Interviewer: The target is a class II aldolase/adducin family protein from Methanobrevibacter.

Target sequence: MNDDVSKLIEVCNNIYDRQLVSGKSGNVSIRLGDYIAITPTLKPINGLNEKEIVLVDMDGNSLTNGDPSSEVGMHLGIYKKRDDINAIIHTHSPYATGFSFNYEKLKILEDYSKFYNINLSSVDYENPGSKELALKASEKIIKNDALILKKHGILCAGKNLKETESLIIFIEESAKTKFISIMLNSVKDIE

Starting minibinder: MLKIKQENLDEFDKLSPKKQKKFKEAFDEAVELLINGMSSKSQEDKDHTGNVIFEDLLELFNS

Here is the predicted structure of the unmutated complex.
Amino acid sequence: MNDDVSKLIEVCNNIYDRQLVSGKSGNVSIRLGDYIAITPTLKPINGLNEKEIVLVDMDGNSLTNGDPSSEVGMHLGIYKKRDDINAIIHTHSPYATGFSFNYEKLKILEDYSKFYNINLSSVDYENPGSKELALKASEKIIKNDALILKKHGILCAGKNLKETESLIIFIEESAKTKFISIMLNSVKDIE
Amino acid sequence: MLKIKQENLDEFDKLSPKKQKKFKEAFDEAVELLINGMSSKSQEDKDHTGNVIFEDLLELFNS
């Protein structure tokens, strides 16, 4: 319990330091048997202590003090669809999210995922925190490990926090690498 | 309007006039490519994305 929650907090600090989240954006959870541990609502995820992490049962009941992330429904829906998923990370990754607002740019990310054998799909826009978003994400996760939540952010699900963190970082770094390549071709004579 | 952090503006001010001109061209293109379509995102998310791009371009122009 405490070791798993400490690892969750460490991942939250890492994705914050990598600027994948800002302000109160982003949420991270892990499966703990019949419960999940998830980041709280309305708080920055960097610098959290263990008492601020919320335990939630699979029916959505909070088992500890505090209110879970507003995206807890999406996390629970995904855990119910895939028993092999034990970690979920959701970010507002700047480059990858930016690409998701334009079909041709989104295709660049999808082509990258195919080249690297990443099971990635996109989810049409639904209001953040909505039941509709949770349902659509839960359907897409059945065959995927990464979801581009169009015009919203990125979600990765995996067997553990370490693999899930590596995947969401890789997706954003791939988007950034492609963006920088485009900019270098457009801005000649940088010296 | 994107709110760029003062420390990023201070680093921009250290670039030569030639680099400042090229930087502005790159940043304006980046805003058009990645930010101007973000109708459903909060201003905080747009500012964050803008500052991430600004910082990354500063690294390119200082490398």
């Amino acid at each position: 319990m405490n070791d798993d929650v400490s690892k969750l907090i460490e991942v939250c600090n890492n994705i914050y330091d990598r600027q994948l989240v800002s302000g109160k954006s982003g949420n991270v959870s892990i499966r703990l048997g019949d419960y999940i541990a998830i980041t709280p609502t309305l708080k920055p995820i960097n610098g959290l202590n263990e008492k601020e992490i919320v335990l939630v049962d699979m029916d959505g009941n909070s088992l500890t003090n505090g209110d879970p992330s507003s995206e807890v429904g999406m996390h629970l829906g995904i855990y119910k669809k895939r028993d092999d998923i034990n970690a979920i990370i959701h970010t507002h990754s700047p480059y990858a999210t930016g690409f998701s607002f334009n079909y041709e740019k989104l295709k660049i990310l999808e082509d990258y995922s195919k080249f690297y054998n990443i099971n990635l799909s996109s989810v049409d826009y639904e209001n953040p925190g909505s039941k509709e978003l949770a349902l659509k994400a839960s359907e897409k996760i059945i065959k995927n490990d990464a979801l581009i939540l169009k015009k919203h952010g990125i979600l990765c699900a995996g067997k553990n926090l370490k693999e899930t963190e590596s995947l969401i970082i890789f997706i954003e770094e791939s988007a950034k690498t492609k963006f920088i390549s485009i900019m270098l071709n457009s801005v000649k004579d940088i010296e | 309007m994107l709110k760029i952090k003062q420390e990023n503006l201070d680093e921009f001010d250290k670039l030569s006039p030639k680099k400042q001109k090229k930087f502005k061209e790159a940043f304006d293109e980046a805003v058009e490519l990645l930010i101007n379509g973000m109708s459903s995102k909060s201003q905080e998310d747009k500012d964050h994305t803008g500052n991430v791009i600004f910082e990354d371009l500063l690294e390119l122009f200082n490398s």

Designer: All structures and outcomes here are computed predictions, untested by experiment.

Interviewer: The binder's loop residue Ser42 has no steady target contact. Does Ser42Pro sacrifice binding strength?

Designer: No, predicted strength is preserved. Proline makes no steady contact either, so the starting design remains the running best.

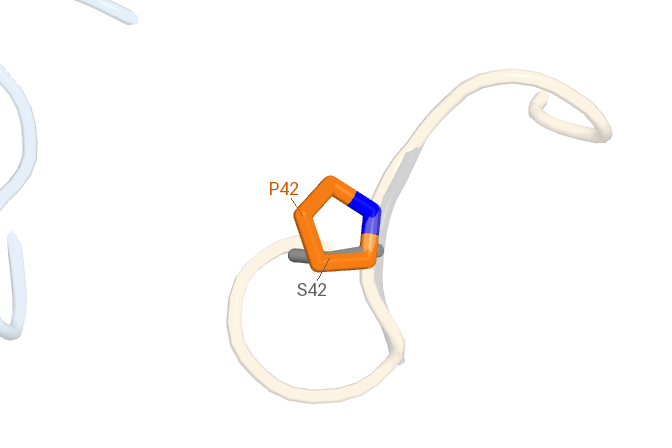
Ser42Pro, with the old side chain gray and the new orange; target residues, blue in close-ups, are too distant to appear. Here and below, any dashes link polar atoms that lie close in one sampled model; the text goes by what most predictions agree on, which may be fewer bonds.

Interviewer: In binder helices 2 and 3 respectively, Ala30 rests against target Phe179 and Leu60 grazes target Ile190. I'm curious whether Ala30Ile+Leu60Ile holds the target more firmly.

Designer: No, far less firmly in the prediction, with no reliable placement. Isoleucine may crowd Phe179, though either substitution could be responsible.

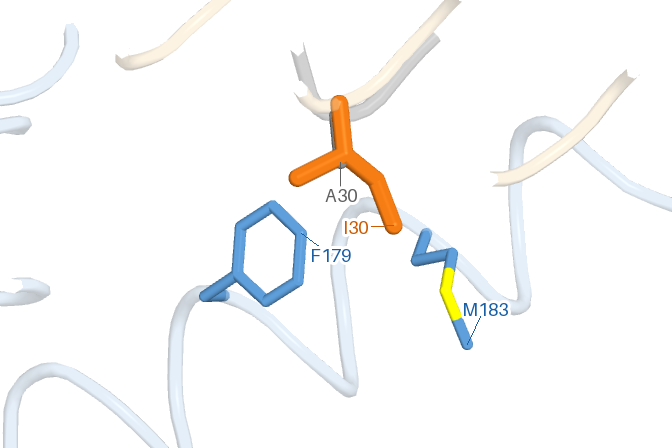
Ala30Ile beside target Phe179 and Met183.

Interviewer: Leu34, in binder helix 2, nestles among target Tyr95, Gly98, Phe99 and Phe179. Would you expect Leu34Thr to destabilise the complex?

Designer: Yes, it is likely destabilised, and its arrangement becomes uncertain. Threonine is probably too small and polar for this aromatic patch.

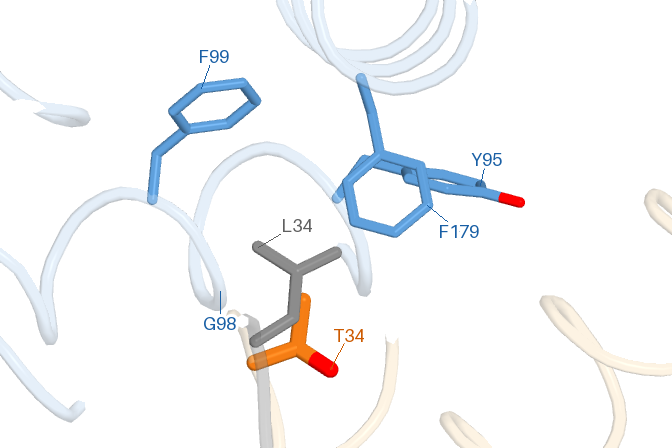
Leu34Thr among target Tyr95, Gly98, Phe99 and Phe179.

Interviewer: Assess whether Ala30Val alone, against target Phe179, is likely to gain or lose affinity.

Designer: Likely to lose a great deal, with no dependable pose. Even valine seems too bulky where the helix approaches the target so closely.

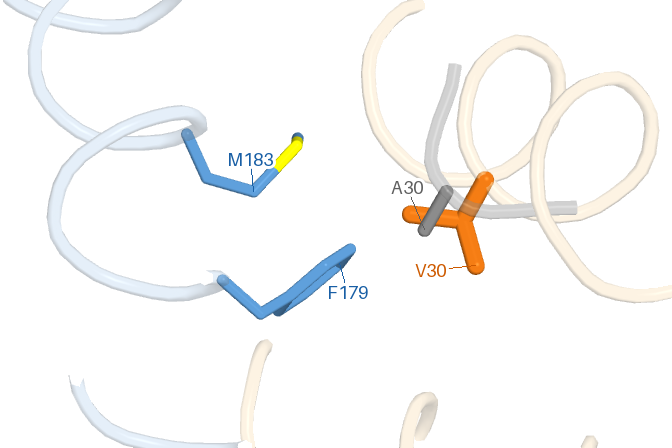
Ala30Val beside target Phe179 and Met183.

Interviewer: The binder's loop residue Met38 leans on target Phe101. Would Met38Ile be worth keeping?

Designer: No, predicted binding declines. Isoleucine keeps Phe101 and reaches target Lys151, but binder Lys41, while gaining target Thr97, loses Phe101 and its hydrogen bond to target His92. Branching may disturb the loop.

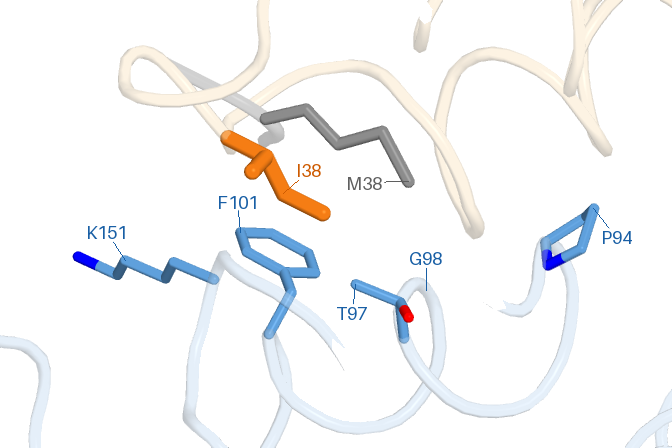
Met38Ile near target Thr97, Phe101 and Lys151.

Interviewer: Gly37, in the same loop, only brushes target Phe101. Does Gly37Pro sacrifice strength?

Designer: No, predicted strength improves greatly, making this the running best. Proline also just brushes Phe101, so contacts don't explain the gain. Its ring may stiffen the loop in a shape suited to binding.

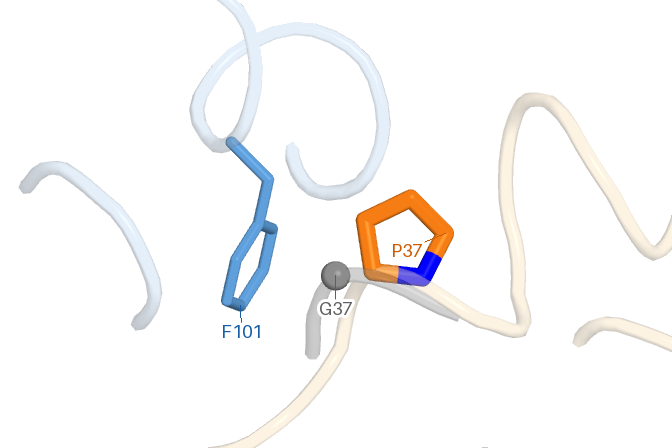
Gly37Pro beside target Phe101.

Interviewer: On the binder, Lys18 grazes target Glu191, and Glu29 touches Met183 and hydrogen-bonds to Ser186. His48 meets Ser22 and bonds to Gln19's backbone. Does Lys18Ser+Glu29Thr+His48Tyr grip more firmly than the running best?

Designer: No, far less firmly, as modelled. Ser18 has no steady partner, Thr29 hardly reaches Ser186, and Tyr48 bonds to target Val21's backbone instead. Binder Val52 also loses target Tyr95. The blame may be shared.

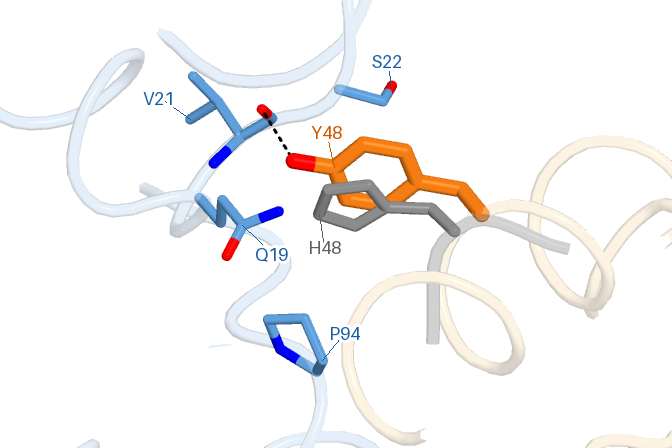
His48Tyr near target Gln19, Val21 and Ser22.

Interviewer: Binder Ala30 now touches target Phe179 and Met183, while Glu55, in helix 3, hydrogen-bonds to target Gln19. Would Ala30Asp+Glu55Met destabilise the complex?

Designer: Yes, severely, with no convincing pose predicted. Aspartate would put charge against a greasy surface, and methionine cannot replace glutamate's hydrogen bond. Either could hurt.

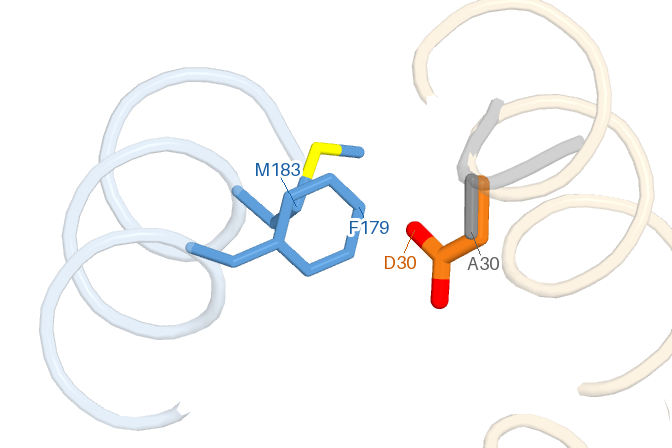
Ala30Asp beside target Phe179 and Met183.

Interviewer: Besides Ala30's contacts, binder Leu60 rests on target Ile180, and Phe61 on Ile190. Assess the affinity of Ala30Leu+Leu60Ile+Phe61Leu.

Designer: Likely much lower, and the placement is unreliable. Crowding at position 30 would fit the earlier designs, although the helix 3 substitutions may contribute.

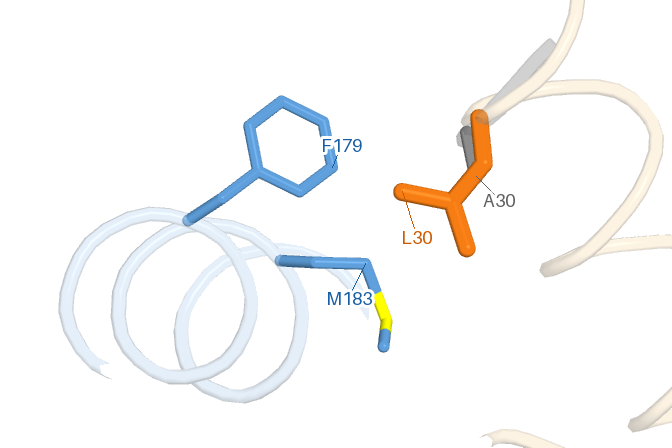
Ala30Leu beside target Phe179 and Met183.

Interviewer: Binder Glu29 meets target Met183 and Ser186, with Ala30 against Phe179 and Met183. Would Glu29Leu+Ala30Gly be worth keeping?

Designer: Yes, predicted binding improves, and this becomes the running best. Leu29 trades the hydrogen bond for hydrophobic contact with target Ile182, keeping Met183, while Gly30 just skims Phe179. Binder Ala26 gains Met183, and Lys22 bonds to target Lys188's backbone. Together the substitutions may seat helix 2 more snugly.

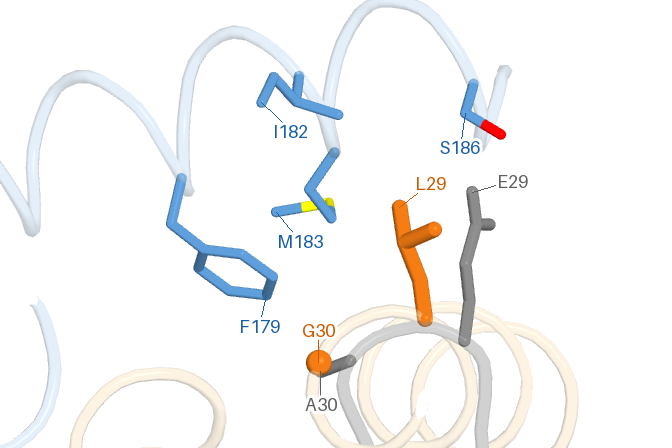
Glu29Leu+Ala30Gly near target Phe179, Ile182, Met183 and Ser186.

Interviewer: In binder helix 3, Asp45 grazes target Ser22 and His92, and Thr49 touches Pro94. Asp56 hydrogen-bonds to Tyr95 and forms a salt bridge with Lys176. Does Asp45Glu+Thr49Val+Asp56Thr sacrifice strength?

Designer: No, predicted strength holds, and the running best stays. Glu45 bonds to His92 and Val49 keeps Pro94. Thr56 loses the salt bridge but retains the Tyr95 bond and adds target Phe179 and Ile180. Gains and losses may cancel.

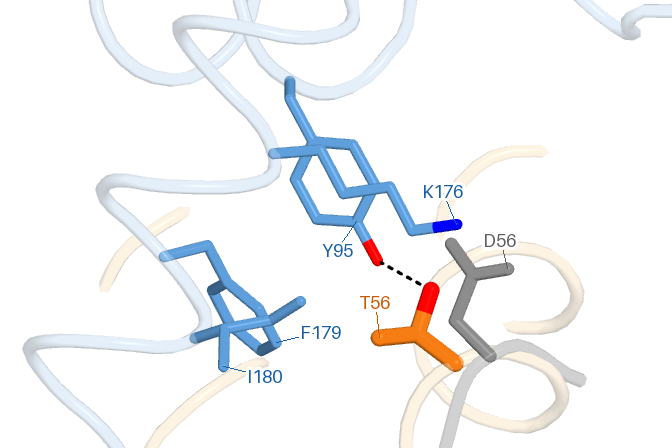
Asp56Thr near target Tyr95, Lys176, Phe179 and Ile180.

Interviewer: Binder Lys21, in helix 2, has no steady partner, Leu34 occupies the target's aromatic patch, and Asp45 grazes Ser22 and His92. I'm curious whether Lys21Ala+Leu34Ile+Asp45Glu binds more firmly.

Designer: Yes, more firmly by prediction, giving a new running best. Ala21 stays free. Ile34 keeps target Tyr95 and Phe99, and binder Met38 picks up Gly98. The longer Glu45 hydrogen-bonds to His92, which may help, but it also did so in the previous design, and no substitution is isolated.

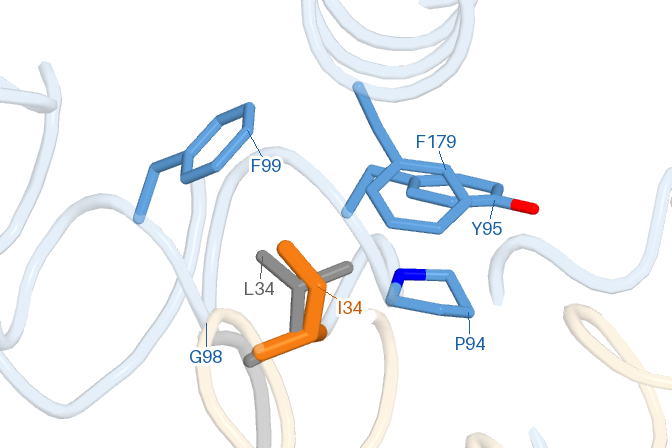
Leu34Ile near target Tyr95, Gly98, Phe99 and Phe179.

Interviewer: Binder Pro37 now lies against target Phe101. Would you expect Pro37Tyr to destabilise the complex?

Designer: Yes, it is likely destabilised, even though tyrosine keeps Phe101 and adds a hydrogen bond to target Asn102. Proline's backbone restraint probably matters more.

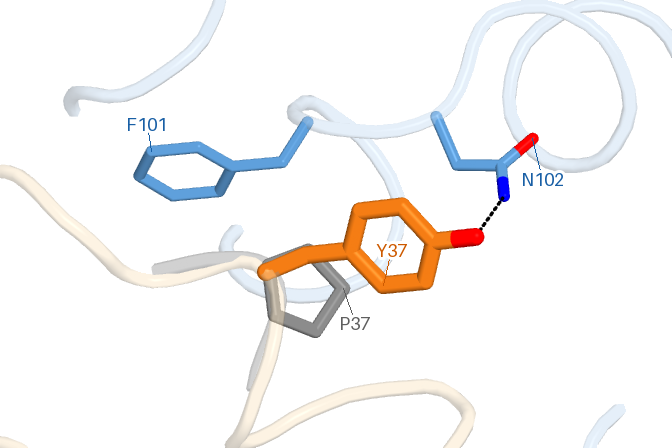
Pro37Tyr beside target Phe101 and Asn102.

Interviewer: Binder Met38 covers target Gly98 and Phe101, Asp56 engages Tyr95 and Lys176, and Phe61 touches Ile190. Assess the affinity of Met38Ala+Asp56Tyr+Phe61Thr.

Designer: Likely to fall sharply, with no trustworthy pose. Two hydrophobic side chains shrink and a charge partner disappears, so several causes are plausible.

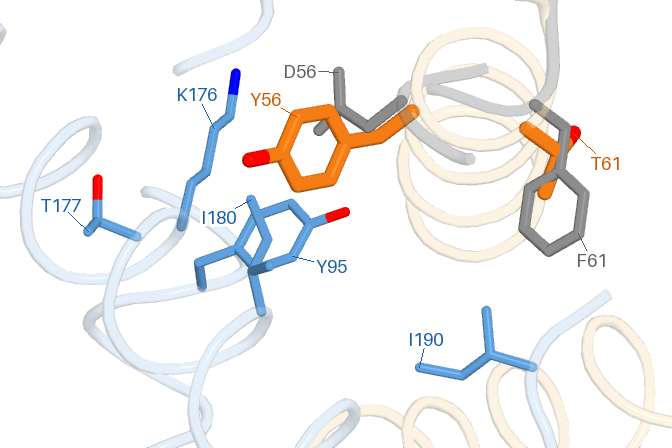
Asp56Tyr and Phe61Thr near target Tyr95, Lys176, Ile180 and Ile190.

Interviewer: Would Asp56Phe alone, replacing the binder's partner for target Tyr95 and Lys176, be worth keeping?

Designer: No, predicted binding declines steeply. Phenylalanine touches target Lys176, Phe179 and Ile180 but forfeits both polar interactions. The threonine design kept the Tyr95 bond and held up, suggesting that this bond, or modest size, matters more than charge.

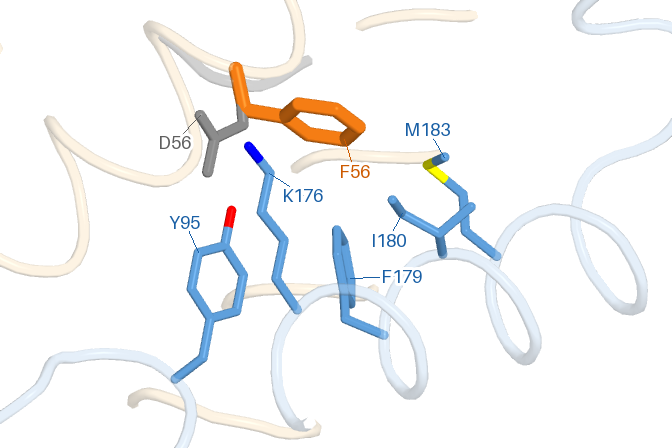
Asp56Phe near target Tyr95, Lys176, Phe179 and Ile180.

Interviewer: Binder Ile34 sits against target Tyr95 and Phe99. Does Ile34Thr sacrifice strength?

Designer: Yes, a large loss is predicted. Threonine loses both and only skims target Gly98 and Phe179. It branches like isoleucine, so the missing ingredient is probably hydrophobic bulk.

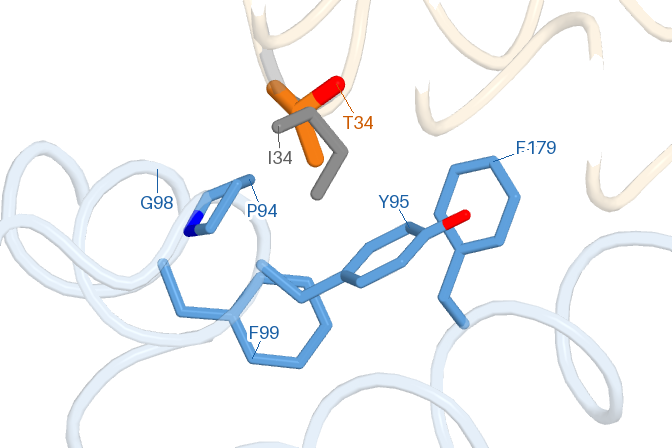
Ile34Thr near target Tyr95, Gly98, Phe99 and Phe179.

Interviewer: Binder Pro37 touches target Phe101, and Ile53, in helix 3, contacts Tyr95 and Phe179. Does Pro37Ala+Ile53Arg hold the target more firmly?

Designer: No, far less firmly in the prediction, which finds no reliable arrangement. Alanine may loosen the loop, while arginine would push a long, charged side chain into the aromatic patch. Their effects can't be separated.

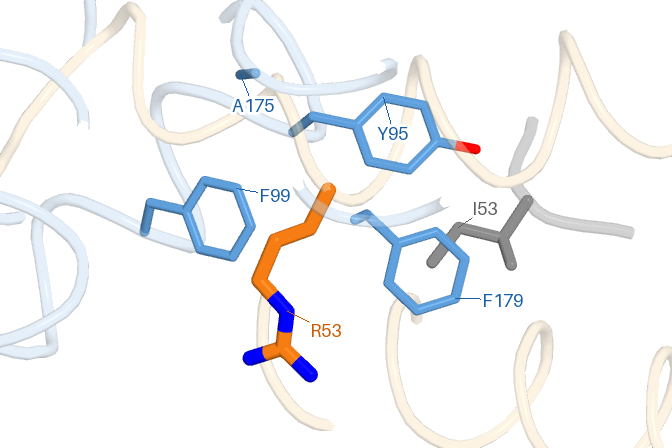
Ile53Arg, laid onto the earlier design's pose, near target Tyr95, Phe99 and Phe179.

Interviewer: Which design is best overall?

Designer: The one carrying Lys21Ala+Glu29Leu+Ala30Gly+Leu34Ile+Gly37Pro+Asp45Glu. It is predicted to bind far better than the start, with a confidently modelled interface.

Final sequence: MLKIKQENLDEFDKLSPKKQAKFKEAFDLGVELIINPMSSKSQEEKDHTGNVIFEDLLELFNS

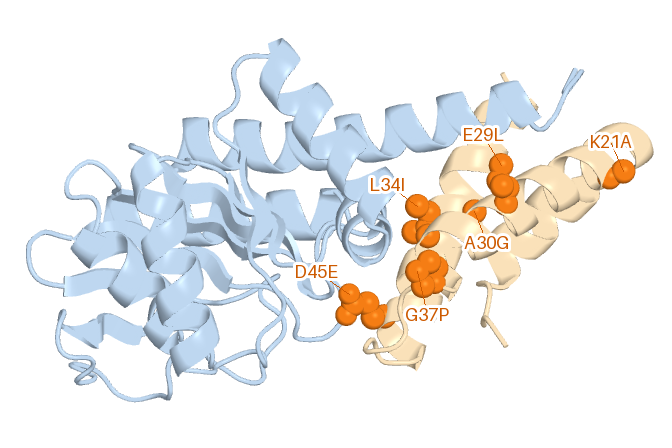
The final complex, with the target pale blue, the binder pale orange and side chains that differ from the start as orange spheres.

Interviewer: What does this target want from a binder?

Designer: The predictions favor hydrophobic cover for the target's Tyr95, Phe99 and Phe179, supplied by leucine or isoleucine at binder position 34 and isoleucine at 53. Binder Leu29 extends that cover to target Ile182 and Met183, and Leu60 and Phe61 to Ile190. Position 30 does best with glycine or alanine. In the loop, the predictions favor Pro37 and Met38 against target Phe101.

Polar binder residues complete the modelled interface: Lys41 and Glu45 bond to target His92, His48 and Glu55 to Gln19, and Asp56 to Tyr95 and Lys176. The predictions argue against anything larger than alanine at 30, threonine at 34, replacing Pro37, isoleucine at 38 and an aromatic ring at 56, even where a substitution adds contacts.